# Editing a nanobody against a TetR family protein

The target is a probable transcriptional regulator protein of the TetR family.

Target sequence: MKSTASTSDKILDIAQSLIVAGGYNGFSYADIADAIGIRKASIHHHFPTKAELVSVLVDRYTKQAAAGLQSLREQAASPADQLQFYIDYWRSCIENAAQPFCVCAMLASEMQMLPDEVASRVRAHFRNLAAWLTSVLQAGVEQGLFRLDRPEDQAQMLMASVHGAMLSARALGEPGLFIAVVGPEVAKLRAVTP

Starting nanobody, numbered sequentially along the chain: EVQLQASGGGLVQPGGSLRLSCAASGIILSEVPNSWYRQAPGKQREVVATILANGKAFYQDSVEGRFTISRDMAKNTVYLQMNSLKPEDTAVYFCNAIDFARGKERYWGQGTQVTVSS

Predicted starting complex, target first:
């Protein structure tokens, strides 16, 4: 394995793991310093405040997500395939314990306690995801792949189902619950051929 | 009750290998960062390796390329594979985890002695 991660990338990776485990208020620069073996002053050099650290973290997460979603669209995958890839991504993360929860969903549960700059970025992430889901659902309806009334409303329902399913899977210690919940919800969208 | 038990230490010649194990009960290791630390005689305890929930690992410069941290989720166990051991690696090795359910306490298992000498 050849990876030359910068110190700032290591800090962001550890912070993201800590947020998924315990939320925005569940970690400190001391926790990061201990995990990497550097001084807190070095972390402050890279990220003067926790709000700035988490803001950059959310920006990076959002950019990575947006790039992945754009790649699906550019590869000429059908709207049904795009939706299935999104569901399968989370299924894999949850069932393989690679990422049991979305970092932005975790932060959103703490929204009232977040600094404004972090909160605005979390909100933007949710808006971007909802917009993408809406566009995929709309395209699928236009192509006869999906049957549904209001793509914007269905996008919100699907996003809530995905986040709720990962919450339930975590709370009950049952990773398989994610697809057991989300799978039928996605299946209901399929157009029925008479 | 959280319990961490490090094992697998011993006496080995320079260039040799050892595999340390840290079995945990009372905490689920897959959902938190896990670290191995070491403390040589007369020195401060220092982090050697850390593994994140997503499997990404970080190493102290002096051990990178020689040590590998890993996890077995089914056994709730963290490992440290130590290759090409040097006398400078002689230390008591500890594993550590953060228990978010108990106010973010760090739990230290009993250490395991690693001695590298001819």
């Amino acid at each position: 394995m050849k990876s030359t991660a910068s110190t700032s990338d290591k800090i962001l990776d550890i912070a993201q793991s800590l947020i998924v485990a315990g939320g925005y208020n569940g970690f400190s620069y001391a926790d990061i310093a201990d995990a990497i073996g550097i001084r807190k002053a070095s972390i402050h050099h890279h990220f003067p405040t926790k709000a700035e650290l988490v803001s950059v973290l959310v920006d990076r997460y959002t950019k990575q997500a947006a790039a992945g979603l754009q790649s699906l669209r550019e590869q000429a995958a059908s709207p049904a395939d795009q939706l299935q890839f999104y569901i399968d991504y989370w299924r894999s993360c949850i069932e393989n314990a690679a990422q049991p929860f979305c970092v932005c969903a975790m932060l959103a549960s703490e929204m009232q306690m977040l600094p404004d700059e972090v909160a605005s970025r979390v909100r933007a992430h949710f808006r971007n995801l909802a917009a993408w889901l809406t566009s995929v659902l709309q395209a699928g309806v236009e192509q006869g792949l999906f049957r549904l009334d209001r793509p914007e409303d269905q996008a919100q329902m699907l996003m809530a189902s995905v986040h709720g399913a990962m919450l339930s899977a975590r709370a009950l210690g049952e990773p398989g619950l994610f697809i057991a919940v989300v799978g039928p919800e996605v299946a209901k969208l399929r157009a029925v051929t008479p | 009750e959280v319990q961490l038990q490090a094992s697998g230490g011993g006496l080995v010649q320079p260039g040799g290998s050892l595999r340390l194990s840290c079995a945990a009960s009372g905490i689920i290791l897959s959902e938190v960062p896990n670290s191995w630390y070491r403390q040589a005689p007369g020195k401060q305890r220092e982090v050697v390796a850390t593994i994140l929930a997503n499997g990404k690992a970080f190493y102290q410069d002096s051990v990178e390329g020689r040590f590998t941290i890993s996890r077995d989720m089914a056994k709730n166990t963290v490992y440290l594979q130590m290759n090409s051991l040097k006398p400078e690696d002689t230390a008591v090795y500890f594993c550590n985890a953060i228990d978010f359910a108990r106010g973010k306490e760090r739990y230290w298992g009993q250490g395991t002695q690693v001695t590298v000498s001819s």

Every structure described here, and every gain, loss or tie, is computed rather than measured.

## Candidate 1: L52Y

When L52Y is modeled, the complex with the target is destabilized relative to the starting design, our first reference. The edit replaces a branched aliphatic side chain in the binder's CDR2 loop with a larger aromatic one bearing a hydroxyl. Neither design can be placed reliably on the target, so no particular contact can be blamed. Leu52 stays.

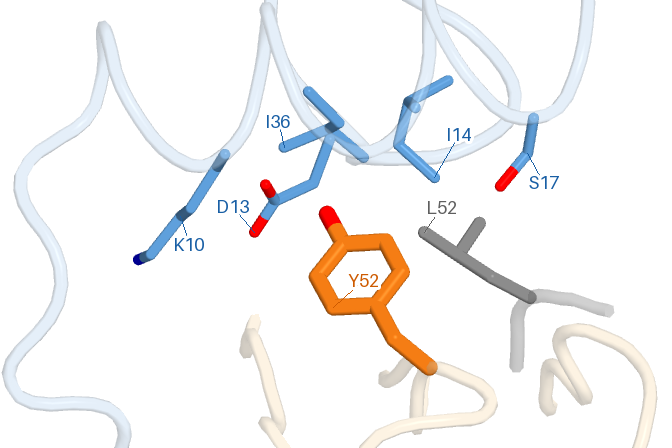
L52Y is shown near target Lys10, Asp13, Ile14, Ser17 and Ile36, with the old side chain gray, the new one orange and the target's residues blue. Each close-up shows one of several predicted models, with close polar atoms joined by dashes; the description keeps to bonds found in a majority of the models.

## Candidate 2: P33K+L52I

Next to the reference, the P33K+L52I variant is predicted to bind worse. In CDR1 a rigid proline gives way to a flexible, charged lysine, while in CDR2 the branch in side chain 52 moves closer to the backbone. The binding mode remains uncertain and the two effects cannot be separated. Both edits are dropped.

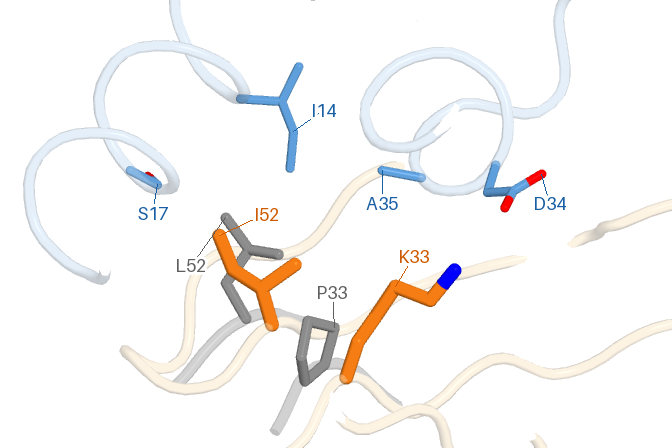
P33K+L52I is shown near target Ile14, Ser17, Asp34 and Ala35, with the old binder laid onto the new pose.

## Candidate 3: F58L

With F58L present, the binder's hold on the target is expected to loosen. This CDR2 position stays hydrophobic but gives up its broad, flat ring. Lost packing surface is a possible cause, though there is no dependable pose to check it against. Phe58 is retained.

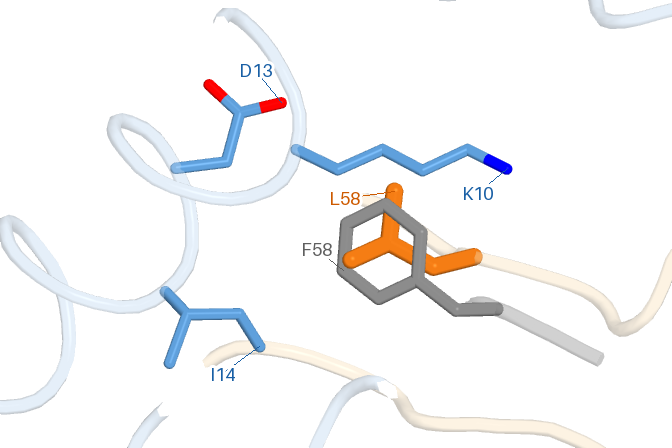
F58L is shown with target Lys10, Asp13 and Ile14.

## Candidate 4: T50I

For T50I, predicted binding goes down. Threonine and isoleucine both branch close to the backbone, but isoleucine is larger and has no hydroxyl for hydrogen bonding. The models do not settle where this CDR2 residue meets the target, so either difference could matter. The reference is unchanged.

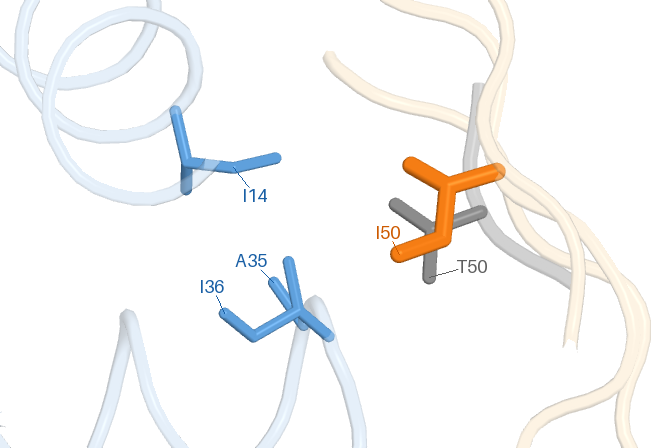
T50I is shown with target Ile14, Ala35 and Ile36.

## Candidate 5: T50R

The computed outcome of T50R is a loss of binding. Arginine can form hydrogen bonds, but it is long and positively charged, and the placement of the binder is again unresolved. Since both replacements are bulkier than threonine, position 50 may simply have little room. Thr50 stays.

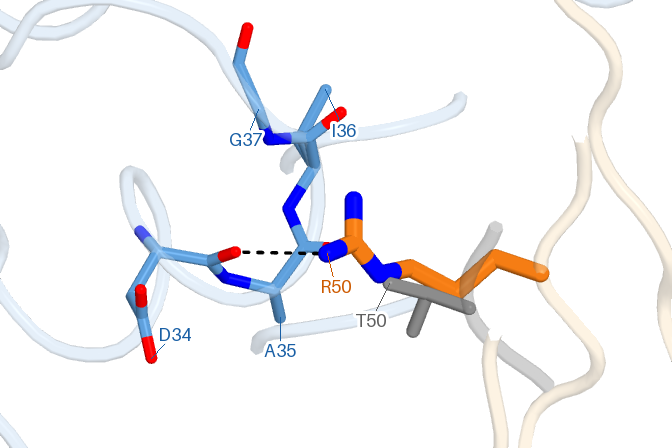
T50R is shown with target Asp34, Ala35, Ile36 and Gly37.

## Candidate 6: L52F

L52F is a probable impairment, according to the prediction. Phenylalanine offers the ring of tyrosine without its hydroxyl, so the hydroxyl alone is unlikely to account for the L52Y result. Leucine's size or shape may suit the position better, although no trustworthy pose supports that inference. The edit is discarded.

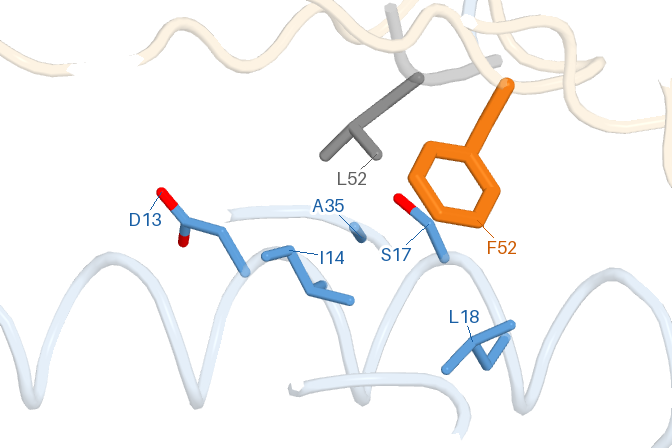
L52F is shown with target Asp13, Ile14, Ser17, Leu18 and Ala35.

## Candidate 7: E105K

When E105K is modeled, the complex is stabilized, and this candidate becomes the reference. The binder now takes up a well-defined pose. Its Leu52 and Phe58 lie against the target helix bearing Asp13 and Ile14, its Phe100 rests on target Leu18, Ala21 and Gly22, and its Lys104 forms a salt bridge with target Asp31.

Lys105 itself, in CDR3, makes no lasting contact with the target, so its effect seems indirect. Reversing the charge may help the loop approach a surface that carries the acidic Asp31 and Asp34.

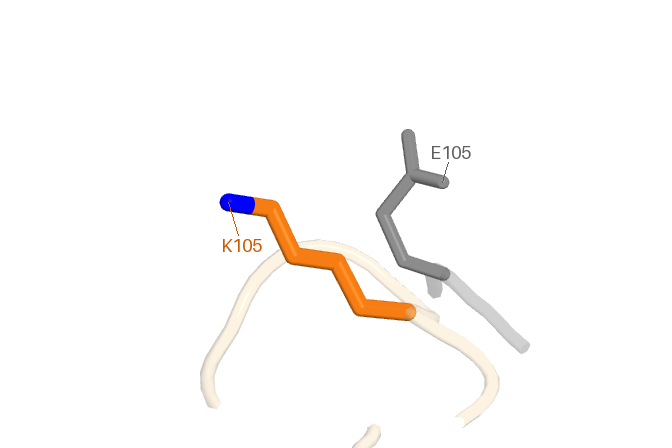
E105K is shown with no target residue close enough to be drawn.

## Candidate 8: F58I+F100Y

Compared with the new reference, F58I+F100Y is predicted to bind worse. Binder Phe58 covers target Lys10, Asp13 and Ile14, whereas Ile58 reaches only Lys10. Tyr100 keeps the contacts of Phe100.

Elsewhere, the binder gains hydrogen bonds from its Ala53 backbone to target Ser17 and from its Arg71 to the target Ala97 backbone. However, binder Thr50 leaves target Ala35, and binder Glu64 leaves target Lys2 and Ser3. Reduced packing at position 58 is a plausible cause, but this pair alone cannot establish it. Neither edit is kept.

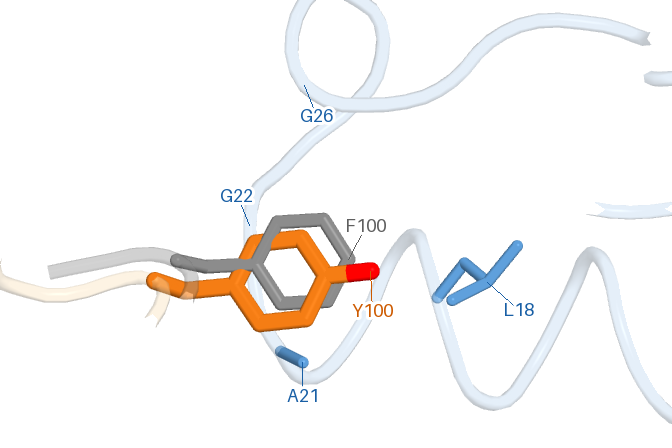
F100Y is shown with target Leu18, Ala21, Gly22 and Gly26.

## Candidate 9: L52K

With L52K present, the binder's hold is expected to loosen sharply. In the reference, binder Leu52 nestles against target Asp13, Ile14 and Ser17; with lysine, the complex no longer has a reliable pose. A nearby aspartate might seem to invite a positive charge, but placing that charge against Ile14 probably costs more in lost solvation and packing than it returns. Leu52 stays.

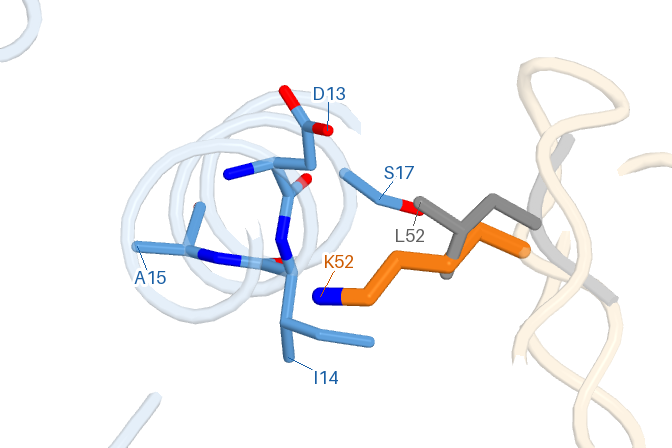
L52K is shown near target Asp13, Ile14, Ala15 and Ser17, with the variant laid onto the earlier design's pose.

## Candidate 10: F100Y

For F100Y alone, predicted binding stays about level. Either ring at this CDR3 position lies against target Leu18, Ala21 and Gly22, and the added hydroxyl finds no hydrogen-bond partner on the target. Binder Glu64 again loses target Lys2 and Ser3, apparently at little cost. This points to F58I as the likelier source of the decline in candidate 8. The reference keeps Phe100.

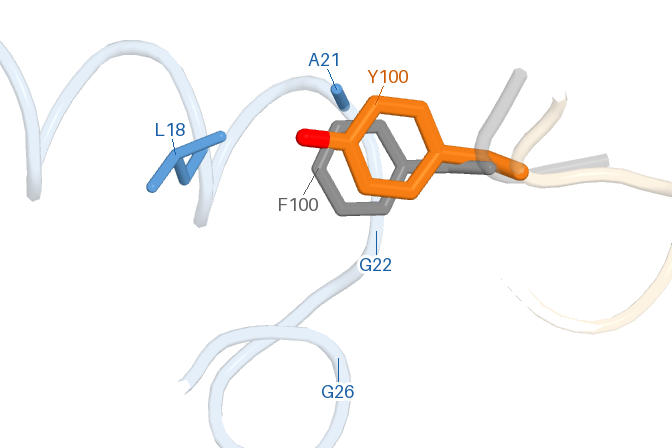
F100Y is shown with target Leu18, Ala21, Gly22 and Gly26.

## Candidate 11: A53V+K104L

The computed outcome of A53V+K104L is a large loss of binding. In the reference, binder Ala53 in CDR2 only grazes target Ser17, Ala97, Ala98 and Pro100, while binder Lys104 in CDR3 pairs with target Asp31. The variant has no well-defined pose. Leucine cannot form that salt bridge, and valine may crowd its neighbors; either could be responsible. Both edits are dropped.

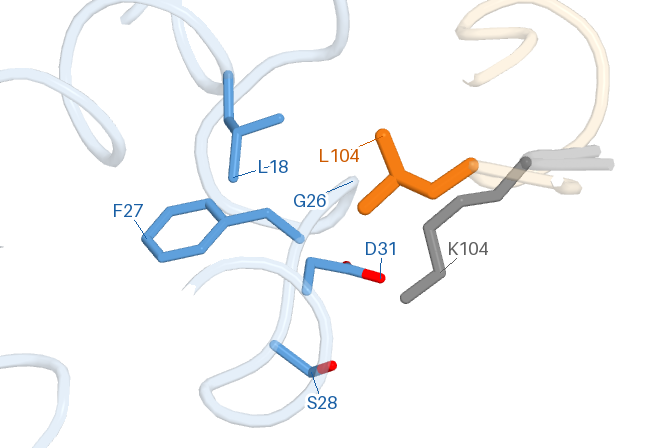
K104L is shown near target Leu18, Phe27, Ser28 and Asp31, with the variant laid onto the earlier design's pose.

## Candidate 12: P33L

P33L is a probable improvement, and a large one in the prediction, so it joins E105K in the reference. Binder Pro33 sits against target Leu18, whereas Leu33 only brushes Leu18 and Ala35. Meanwhile, binder Phe100 gains contact with target Asp31. The backbone hydrogen bond between binder Asn54 and target Ala98 disappears, as do binder Glu64's contacts with target Lys2 and Ser3.

Leu33's own contacts do not explain the gain. Removing proline's backbone constraint may let CDR1 and the neighboring CDR3 settle more favorably.

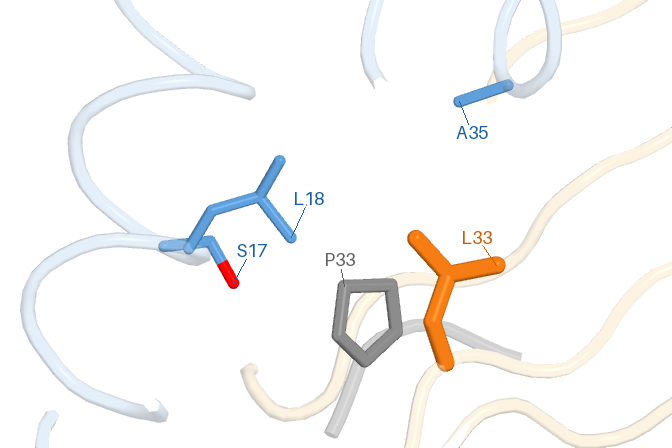
P33L is shown with target Ser17, Leu18 and Ala35.

## Candidate 13: L33Y+F58Y

When L33Y+F58Y is modeled, the complex is strongly destabilized. Yet binder Tyr33 lies against target Leu18 and hydrogen bonds to both the side chain and backbone of Ser17. Binder Tyr58 keeps phenylalanine's contacts with target Lys10, Asp13, Ile14 and Ile36 and adds a hydrogen bond to Asp13. Binder Val47 also reaches target Gly37, while binder Leu52 loses Ser17.

New hydrogen bonds need not be a net gain, because the same groups give up bonds to water. That cost, or crowding around Leu52, may explain the result, but neither tyrosine can be singled out. The reference stands.

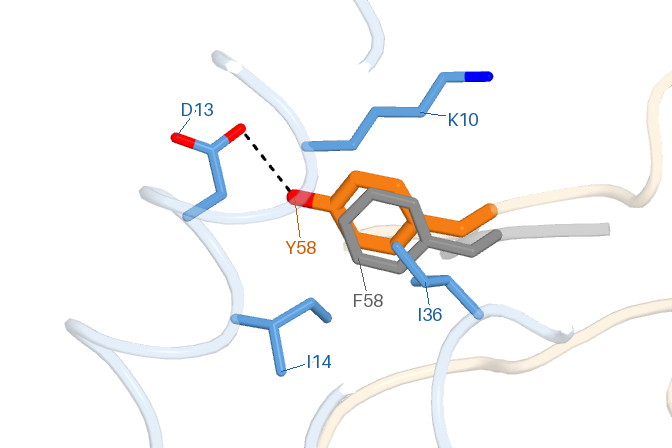
F58Y is shown with target Lys10, Asp13, Ile14 and Ile36.

## Candidate 14: F100Y

Next to the reference, which now carries Leu33, the F100Y variant is predicted to bind worse. Both rings contact target Leu18 and Asp31, so the contacts alone do not explain the decline. The same edit is neutral with Pro33, where the ring lies against Ala21 and Gly22 as well as Leu18. Its present surroundings may be less tolerant of a hydroxyl. Phe100 stays.

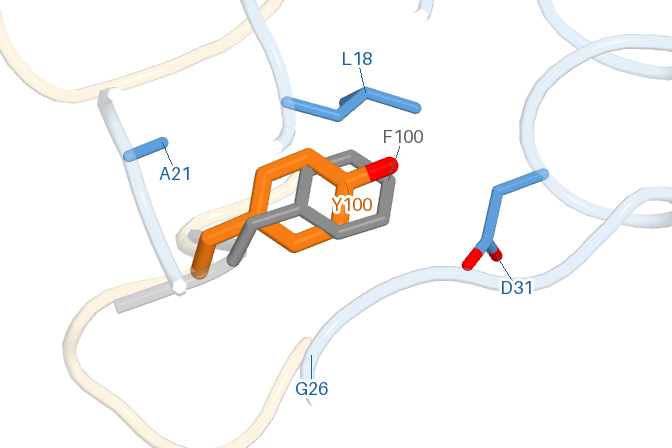
F100Y is shown with target Leu18, Ala21, Gly26 and Asp31.

## Candidate 15: K56N

With K56N present, the binder's hold is expected to loosen. Lys56, in the binder's CDR2, lies along target Asp13 and forms a salt bridge with it. Asparagine is shorter and uncharged, and makes only glancing contact. The position appears to need lysine's reach, its charge or both, and the edit is discarded.

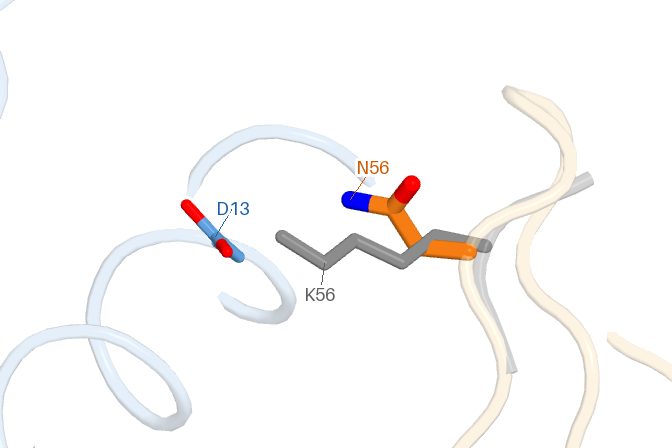
K56N is shown with target Asp13.

## Candidate 16: F100L

For F100L, predicted binding goes down steeply. Binder Phe100 spans target Leu18 and Asp31, but Leu100 loses both and rests on Ala21 instead. Hydrophobicity alone is evidently not enough. Since tyrosine preserves those contacts and costs less, the breadth of an aromatic ring seems to be what this site rewards. Phe100 is retained.

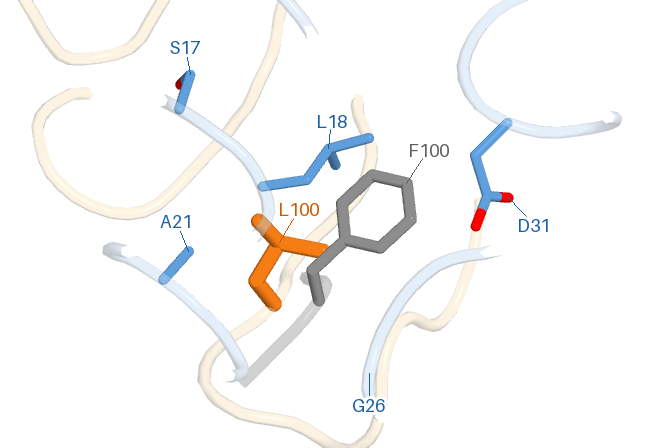
F100L is shown with target Ser17, Leu18, Ala21, Gly26 and Asp31.

## Candidate 17: N34T+A57T

The computed outcome of N34T+A57T is a gain in binding, and both edits enter the reference. Neither binder position, 34 in CDR1 or 57 in CDR2, has a persistent target contact before or after, so contacts offer no explanation. Threonine favors extended backbone conformations and might steady the strands supporting the binding residues. The credit belongs to the pair, since neither edit is tested alone.

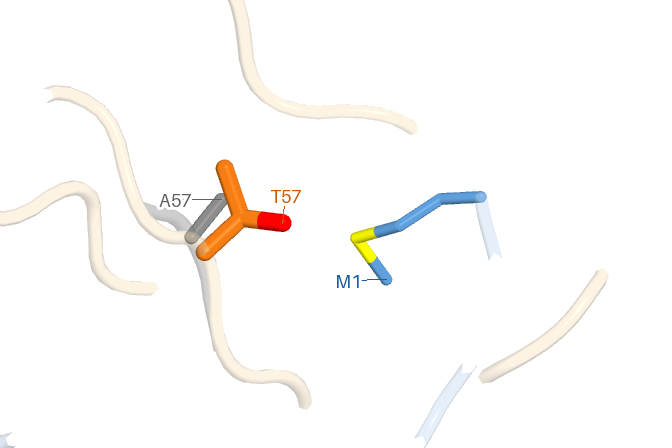
A57T is shown with target Met1.

## Candidate 18: L29F

L29F is probably a wash, with no real change in predicted binding. Neither leucine nor phenylalanine at this CDR1 position engages the target consistently, so the extra hydrophobic surface apparently has nothing there to act on. The reference keeps Leu29.

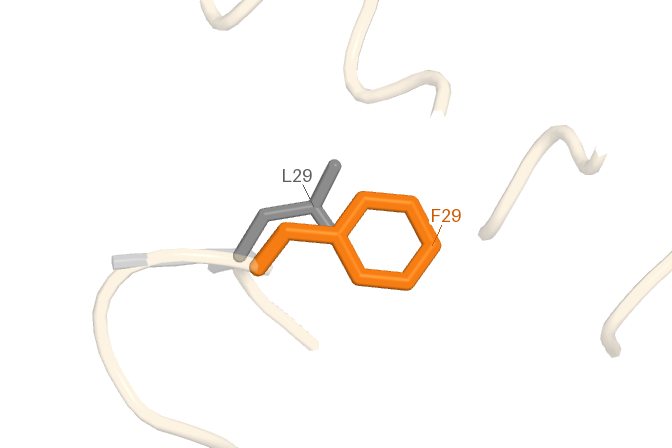
L29F is shown with no target residue close enough to be drawn.

## The resulting design

The best design overall is candidate 17, which carries P33L+N34T+A57T+E105K. It is predicted to bind far better than the starting nanobody, and its interface is modeled with confidence.

Final sequence: EVQLQASGGGLVQPGGSLRLSCAASGIILSEVLTSWYRQAPGKQREVVATILANGKTFYQDSVEGRFTISRDMAKNTVYLQMNSLKPEDTAVYFCNAIDFARGKKRYWGQGTQVTVSS

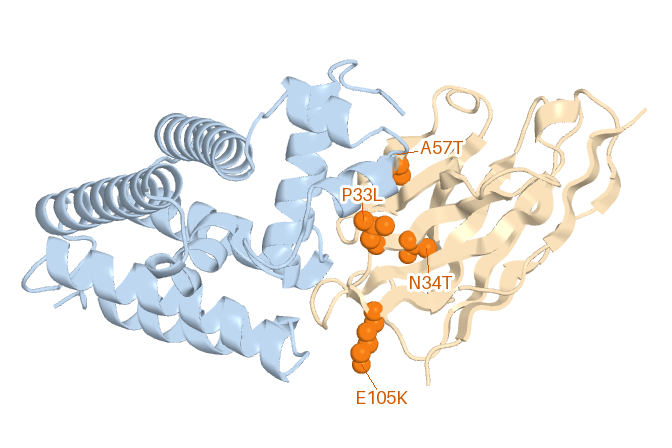
The whole final complex is shown with the target pale blue, the binder pale orange and the side chains that differ from the start as orange spheres.

## What this target wants from a binder

The predictions favor a binder that covers the hydrophobic residues of a mostly helical site and pairs positive charges with the acidic residues around them. Binder Leu52 meets target Ile14 and Ser17, Phe58 covers target Lys10, Ile14 and Ile36, and Phe100 spans target Leu18 and Asp31. A medium aliphatic side chain is preferred at 52, and plain aromatic rings at 58 and 100. At 50, the small, polar threonine lies against target Ala35 and hydrogen bonds to its backbone.

Long, basic side chains supply the salt bridges: binder Lys56 to target Asp13, Lys104 to Asp31, and Arg106 to Asp34. Of these, only Lys56 is tested by an edit of its own. Behind the main contacts, the predictions favor leucine over proline at binder position 33, lysine over glutamate at 105, and the threonine pair at 34 and 57, all of which probably act indirectly.

The models argue against extra bulk at binder position 50, a ring or a charge at 52, aliphatic replacements at 58 or 100, and giving up the lysine at 56. They also give no support for adding tyrosine hydroxyls to this interface, even where new hydrogen bonds appear.